Substitutions in a minibinder against a bacterial DUF2780 protein

The target is a bacterial DUF2780 domain-containing protein, and the sequence used here may represent a single domain of it. Its binding site is mostly helical and rich in leucine, alanine and glycine, with several polar and charged residues among them.

Target sequence: MELIKLLTEKLGVSQDQAQGGAGLLFQLAKDKLGPEDFGQIAQQVPGIDAMVESAPESGMLGSALKGLASGLGGGNAGLGNLAGLAGGFSKLGMDSGMIGKFVPVLLSFVQAKGGEALKGMLSRALS

Starting minibinder, 64 residues: SSEEADEALAEIVKGIIAFLNALKKEGIVESVRSKAKDVRRVIKASGNEELLEEREAELSELMA

Structure prediction before any mutation:
């Protein structure tokens, strides 16, 4: 998988960490975009469905933060999703700061495959 | 324990801040600002004053 290779080579993570971390970020995008728009990204990223299926569950750490965010009454489902992302990276054995290094690699890969329009779609879906 | 919960929160906050910084570099401003405010609010609600002090400068930068 070309994206997995890029992640392992550029970031020094294992194949399982690359697949799971990318899966978490693509899952976030899929939840935001819905199936039709996410399908446009999926056409350009072979194996993306398998990556999303490989995404670890956020675990108790992410669930606890989601509960705290909900208790604030802010209606902030987006922060809960980000807590899940951070928890998932930690569950994969990665420093959660590695998220910041994954994002530009994913965006560059998608740009190379589908141009600025597809990169823009993904970056907005992550936001 | 309280120490374990604080460490978990700190790790999650680190990851969220790293994510928001990456998005800000891509030109995403409104969502980043909004989420940074929410992160500050969550830390305050947790009562972890040390974490808030540690991350305040980074959060303020994201909210600018």
């Amino acid at each position: 998988m070309e994206l997995i290779k890029l992640l392992t080579e550029k970031l020094g993570v294992s194949q399982d960490q690359a697949q799971g971390g990318a899966g978490l970020l693509f899952q976030l995008a899929k939840d935001k975009l819905g199936p039709e728009d996410f399908g446009q990204i999926a056409q350009q990223v072979p194996g993306i469905d398998a990556m999303v299926e490989s995404a670890p569950e956020s675990g108790m750490l992410g669930s606890a933060l989601k509960g705290l965010a909900s208790g604030l009454g802010g209606g902030n489902a987006g922060l809960g999703n980000l807590a899940g992302l951070a928890g998932g990276f930690s569950k994969l054995g990665m420093d959660s700061g590695m998220i910041g290094k994954f994002v530009p690699v994913l965006l560059s890969f998608v740009q190379a495959k589908g141009g600025e329009a597809l990169k823009g779609m993904l970056s907005r879906a992550l936001s | 324990s309280s120490e374990e919960a604080d460490e978990a929160l700190a790790e999650i906050v680190k990851g969220i801040i790293a994510f928001l910084n990456a998005l800000k570099k891509e030109g995403i401003v409104e969502s980043v600002r909004s989420k940074a405010k929410d992160v500050r609010r969550v830390i305050k609600a947790s009562g972890n004053e040390e974490l808030l002090e540690e991350r305040e400068a980074e959060l303020s930068e994201l909210m600018a």

Nothing was tested experimentally, so all structures and effects on binding are model predictions. Each design is made from, and compared with, the best one so far, called the parent. Target residues are labelled as such, and all others belong to the binder, which meets the target through its first two helices and the loop between them.

The first design carries G15S in helix 1, where the glycine backbone hydrogen-bonds to target S96. Predicted affinity falls sharply. The serine lies against target A86 and S96, while nearby E11 loses its backbone-mediated hydrogen bonds with target S96. The helices probably approach so closely here that even a small side chain disturbs their fit.

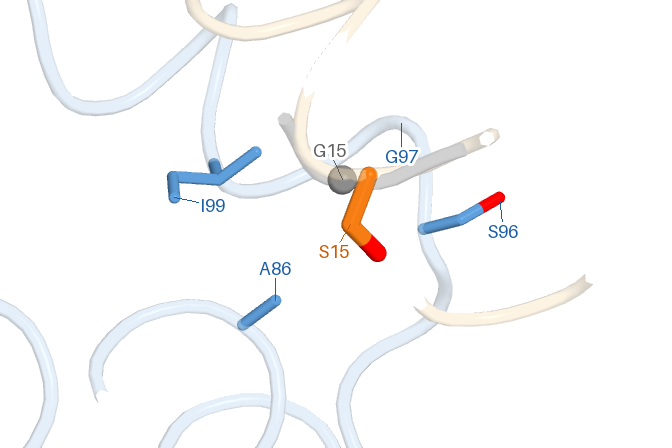
G15S beside target A86 and S96, with the old side chain in gray, the new one in orange and target residues in blue. These views use one predicted model apiece and draw its polar contacts as dashes; the discussion ignores those that don't recur across predictions.

L23V alters a helix 1 leucine that rests against target L126 and S127. The predicted effect is negative. Valine keeps only the contact with target S127, and elsewhere D38 separates from target N76. The shorter side chain apparently cannot reach the target leucine.

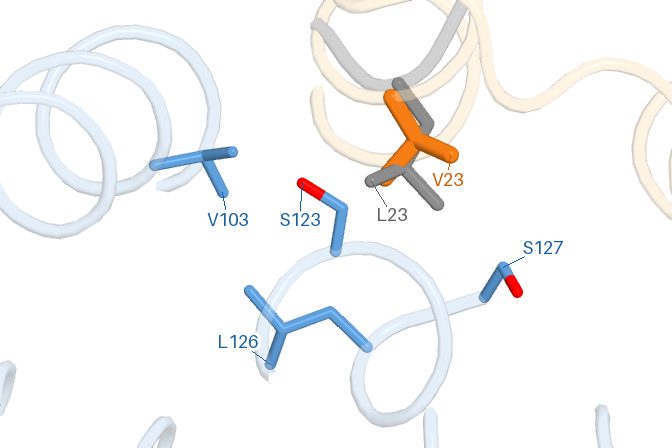
L23V with target V103, S123, L126 and S127.

In helix 2, S46G replaces a serine that only grazes target L68. Predicted affinity drops steeply, and the model finds no reliable placement for the binder. So marginal a contact does not explain the loss, although the flexibility of glycine may destabilize the helix.

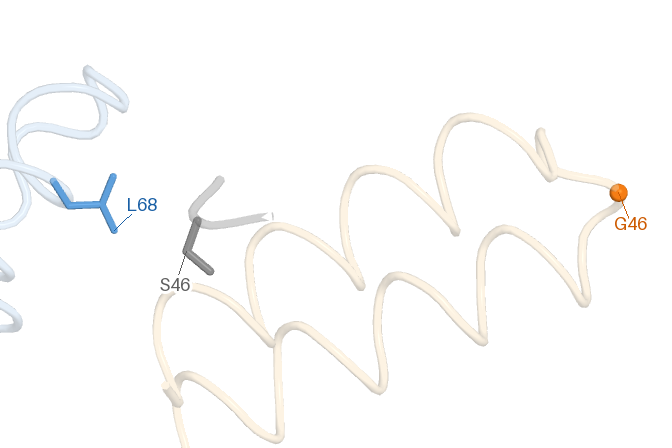
S46G, overlaid on the parent's pose, near target L68.

The next design combines K14E, I16A and F19W in helix 1. In the parent, K14 forms a salt bridge with target D95, I16 touches target L79 and L82, and F19 occupies a hydrophobic pocket lined by target L25, L28, L82, L85, I99, V103 and L126. The predicted effect is strongly negative, and the binding geometry becomes uncertain. Charge repulsion, lost hydrophobic surface and an overfilled pocket are all plausible causes, but they cannot be separated.

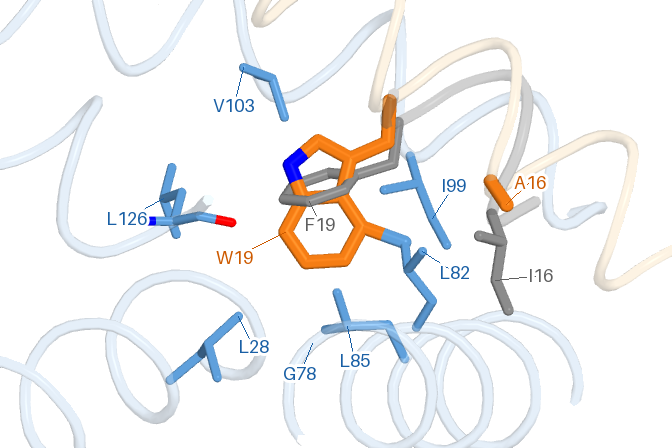
F19W and I16A among target L28, L82, L85, I99, V103 and L126.

I12V, K14Y and V39F are made together. I12 in helix 1 contacts target L61, L65, A83 and A86, K14 pairs with target D95, and V39 in helix 2 just reaches target L79. Predicted affinity falls by a wide margin. V12 keeps the same partners, Y14 replaces the salt bridge with a hydrogen bond, and F39 settles against target L79, which I16 no longer touches. Loss of the charge pair or crowding by the ring at position 39 may be responsible.

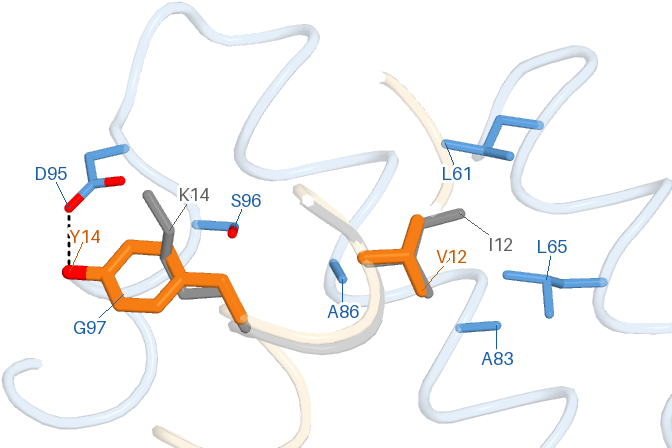
I12V and K14Y with target L61, L65, A83, A86 and D95.

Another design joins K14R, at the salt bridge, and F19Y, in the pocket, with D38S, at a helix 2 aspartate that hydrogen-bonds to target N76. Here predicted affinity falls. R14 retains the salt bridge, and S38 keeps the hydrogen bond while touching target L79. Y19 hydrogen-bonds to the backbone of target L126 but loses target L28. Burying a hydroxyl may cost more than that bond returns, though the other substitutions could contribute.

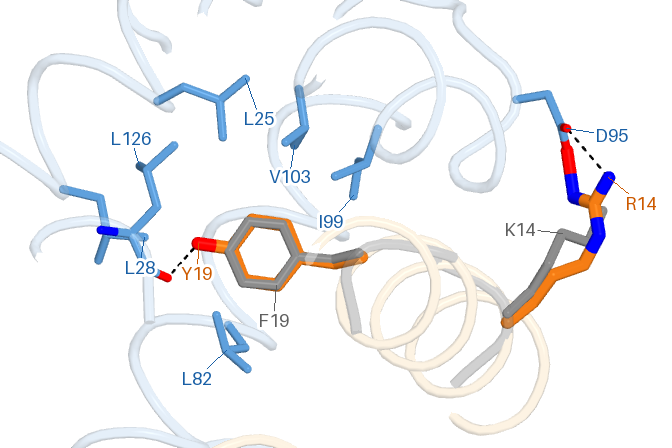
F19Y and K14R with target L25, L28, D95 and L126.

A18N changes a helix 1 alanine that lies against target G97. The result is a large fall in predicted affinity. Asparagine touches the same glycine, while in helix 2, V39 gains contact with target L79 and D38 loses its hydrogen bond. These shifts hardly account for so large an effect. Asparagine is more polar and a poorer helix former than alanine, which may matter at a close approach.

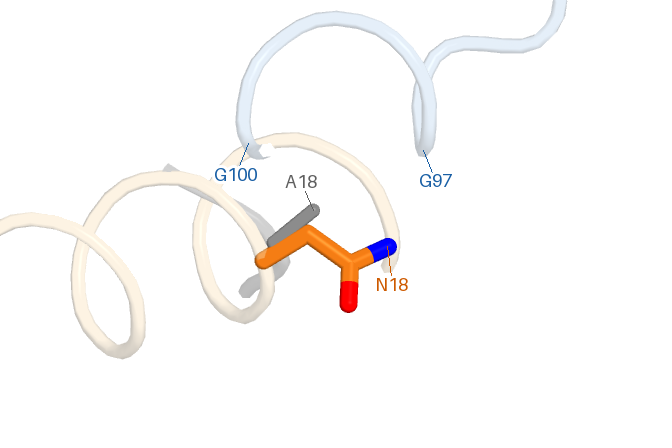
A18N next to target G97 and G100.

L9F, F19W and R41Y together alter a helix 1 leucine that brushes target L65, the pocket phenylalanine, and a helix 2 arginine that leans on target L72. Predicted affinity falls greatly. No dependable complex emerges, so the new contacts are unknown. Tryptophan may again be too large for the pocket, but it is accompanied by two other new rings.

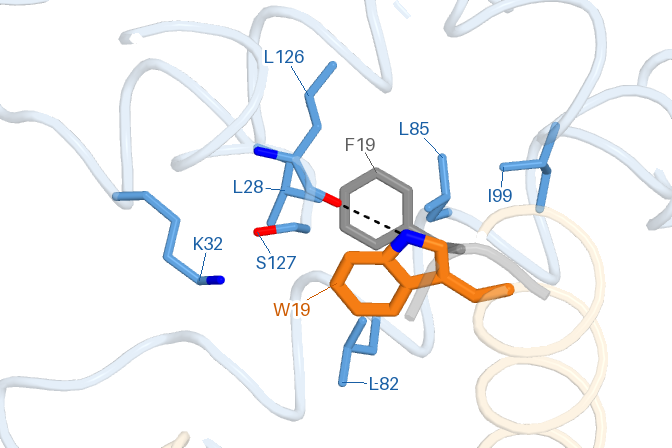
F19W amid target L28, K32, L82, L85, I99 and L126.

The following design contains S34L, D38A and E53R. Neither S34 in helix 2 nor E53 in helix 3 contacts the target consistently, whereas D38 hydrogen-bonds to target N76. Predicted affinity rises, and this design becomes the parent, with all three substitutions carried forward. A38 and V39 both meet target L79, and K35 gains a hydrogen bond to the backbone of target A77, while L34 and R53 have no regular partners. Alanine may let helix 2 sit more snugly on this nonpolar patch, although the other two changes could help through the binder's fold or charge.

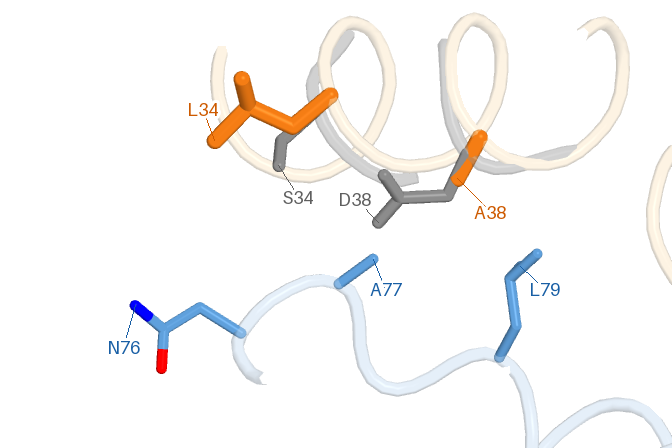
D38A and S34L with target N76, A77 and L79.

L23I exchanges the leucine touching target L126 and S127 for its isomer. The effect on predicted affinity is negative. Like valine, isoleucine keeps target S127 and loses target L126. Since its volume matches that of leucine, shape is the likely issue: branching next to the backbone leaves less bulk at the tip.

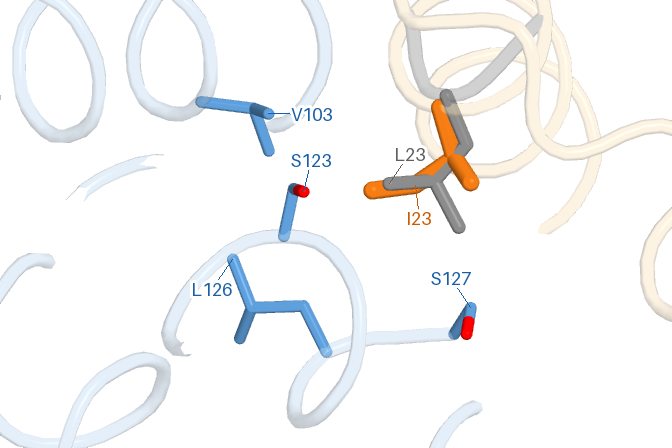
L23I alongside target V103, S123, L126 and S127.

A18N, L23N and E26Y all lie in helix 1. A18 faces target G97, L23 meets target L126 and S127, and E26 touches target L107 while forming a salt bridge with target K119. Predicted affinity falls markedly. N18 stays against target G97, N23 trades its packing for a hydrogen bond to the backbone of target L126, and Y26 contacts target P104 and L107 without the salt bridge. A18N was very costly alone in the earlier parent, and the lost packing and charge pair may add to that penalty.

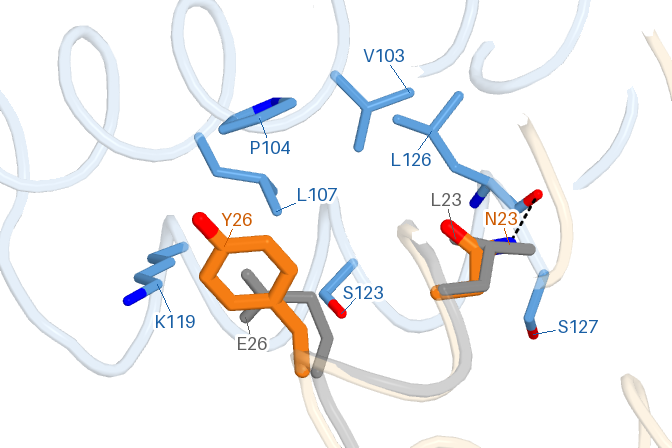
E26Y and L23N with target P104, L107, K119 and L126.

In the loop after helix 1, I28F replaces an isoleucine that contacts target S123 and S127. The predicted effect is positive, and F28 is retained in the new parent. The ring keeps both serines and also reaches target R124, although K35 loses its contacts with target A77. A broad, flat side chain probably covers the end of this target helix more fully.

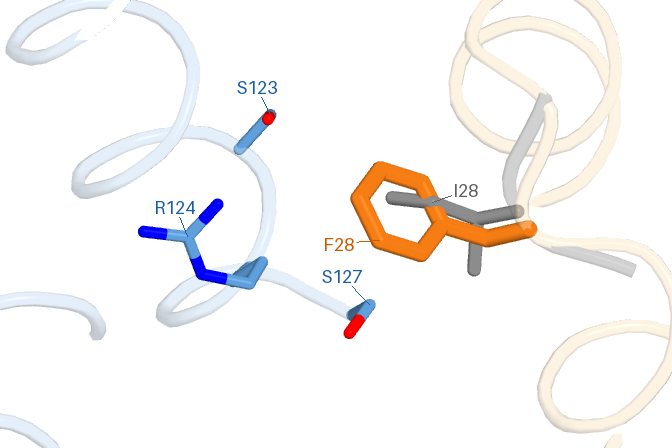
I28F with target S123, R124 and S127.

I12V, F19H and L34I are then introduced. In this parent, I12 touches target L65, A83 and A86, F19 fills its pocket, and L34 has no consistent partner. Predicted affinity is essentially unchanged, and the parent is kept. V12 loses target A86, I34 skims target A77, and K35 regains its bond to that residue. H19 gives up target L25, L28 and V103 but hydrogen-bonds to the backbone of target L126. The polar gains may offset the lost packing, suggesting that a smaller ring is tolerated, at least in this combination.

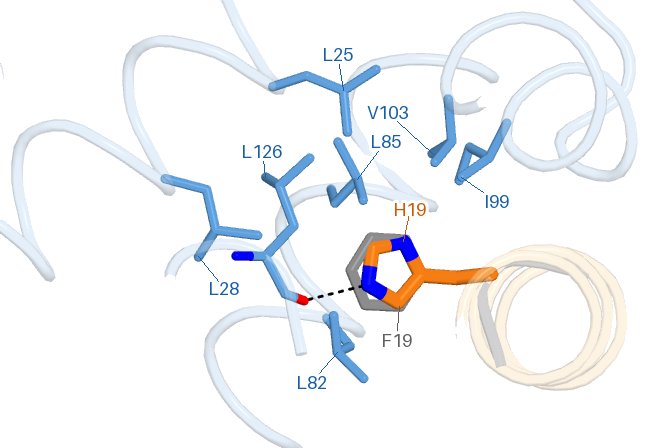
F19H among target L25, L28, L82, L85, I99, V103 and L126.

I16Y, F19W and A22Y fall along one face of helix 1, where I16 contacts target L79 and L82, F19 sits in the pocket, and A22 meets target V103. A steep fall in predicted affinity follows, and the binder cannot be placed with confidence. Enlarging all three side chains probably prevents the helix from seating. Every design containing W19 has fared this way, though none tests it alone.

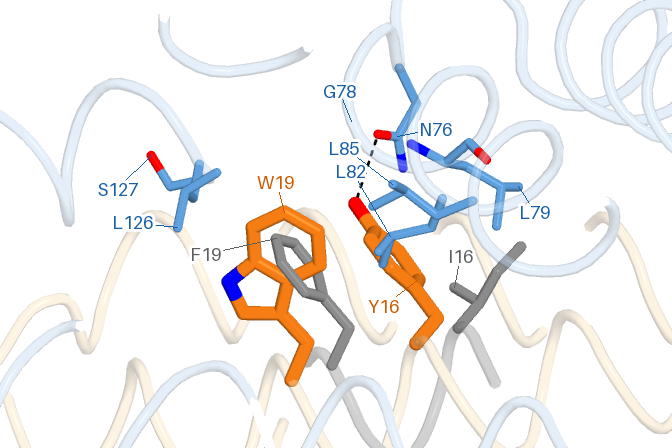
F19W and I16Y near target L79, L82, L85 and L126.

F19G, E26Y and F28W change the pocket residue, the glutamate paired with target K119, and the loop ring lying on target S123, R124 and S127. The predicted effect is severely negative, with no well-defined binding mode. Emptying the pocket is a likely cause, but the removal of the charge and the larger loop residue may also count.

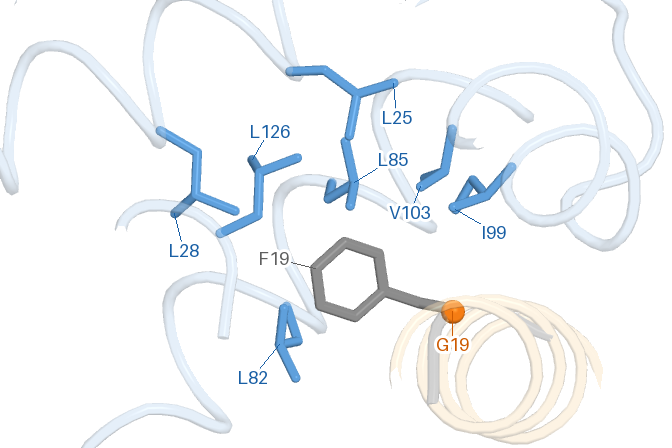
F19G, overlaid on the parent's pose, among target L25, L28, L82, L85, I99, V103 and L126.

S31D substitutes a helix 2 serine that makes only glancing contact with target S127. Predicted affinity falls. The aspartate gains a hydrogen bond to that same residue, so the contacts do not explain the outcome. One possibility is that partly removing water from a carboxylate costs more than the bond provides.

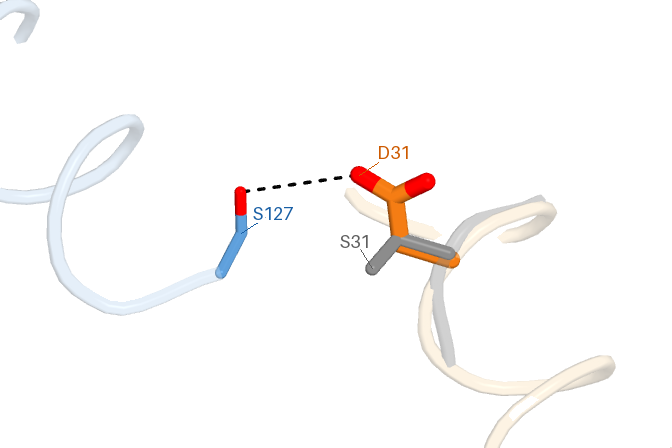
S31D beside target S127.

The best design overall is the one produced by I28F, which differs from the start by I28F, S34L, D38A and E53R. Its predicted affinity is higher than that of the starting binder, and its interface is modelled with confidence.

Final sequence: SSEEADEALAEIVKGIIAFLNALKKEGFVESVRLKAKAVRRVIKASGNEELLREREAELSELMA

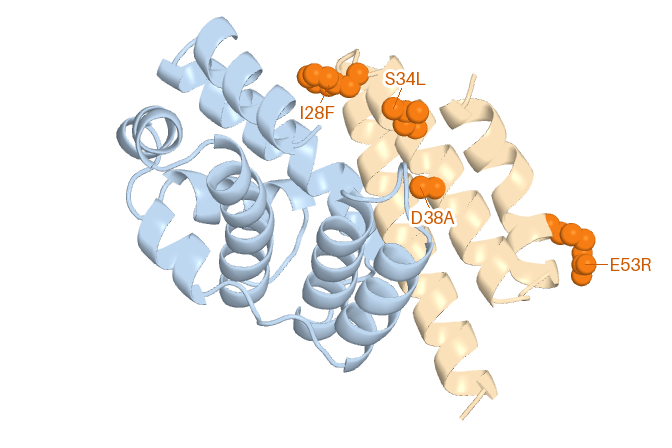
The whole final complex, with the target in pale blue, the binder in pale orange and the side chains that differ from the start as orange spheres.

Taken together, the predictions favor a binder whose first helix fits closely against the target and places a medium-sized ring in the hydrophobic pocket. Phenylalanine serves at position 19, with histidine tolerated in one combination. Aliphatic I12 and I16 extend the nonpolar surface, and position 23 prefers leucine, which reaches target L126. Positions 15 and 18, facing target S96 and G97, are best left as glycine and alanine. Around this core, E11 hydrogen-bonds to target S96, and K14 and E26 pair with target D95 and K119, although none of these polar contacts was tested alone.

The predicted gains lie outside helix 1: phenylalanine at position 28 against target S123, R124 and S127, and alanine at position 38 beside target L79, the latter introduced together with L34 and R53. The predictions argue against serine at 15, asparagine at 18, valine or isoleucine at 23, aspartate at 31 and glycine at 46. They also disfavor combinations that empty the pocket or crowd helix 1 with larger rings, and they suggest that an added hydrogen bond is no dependable replacement for close nonpolar packing.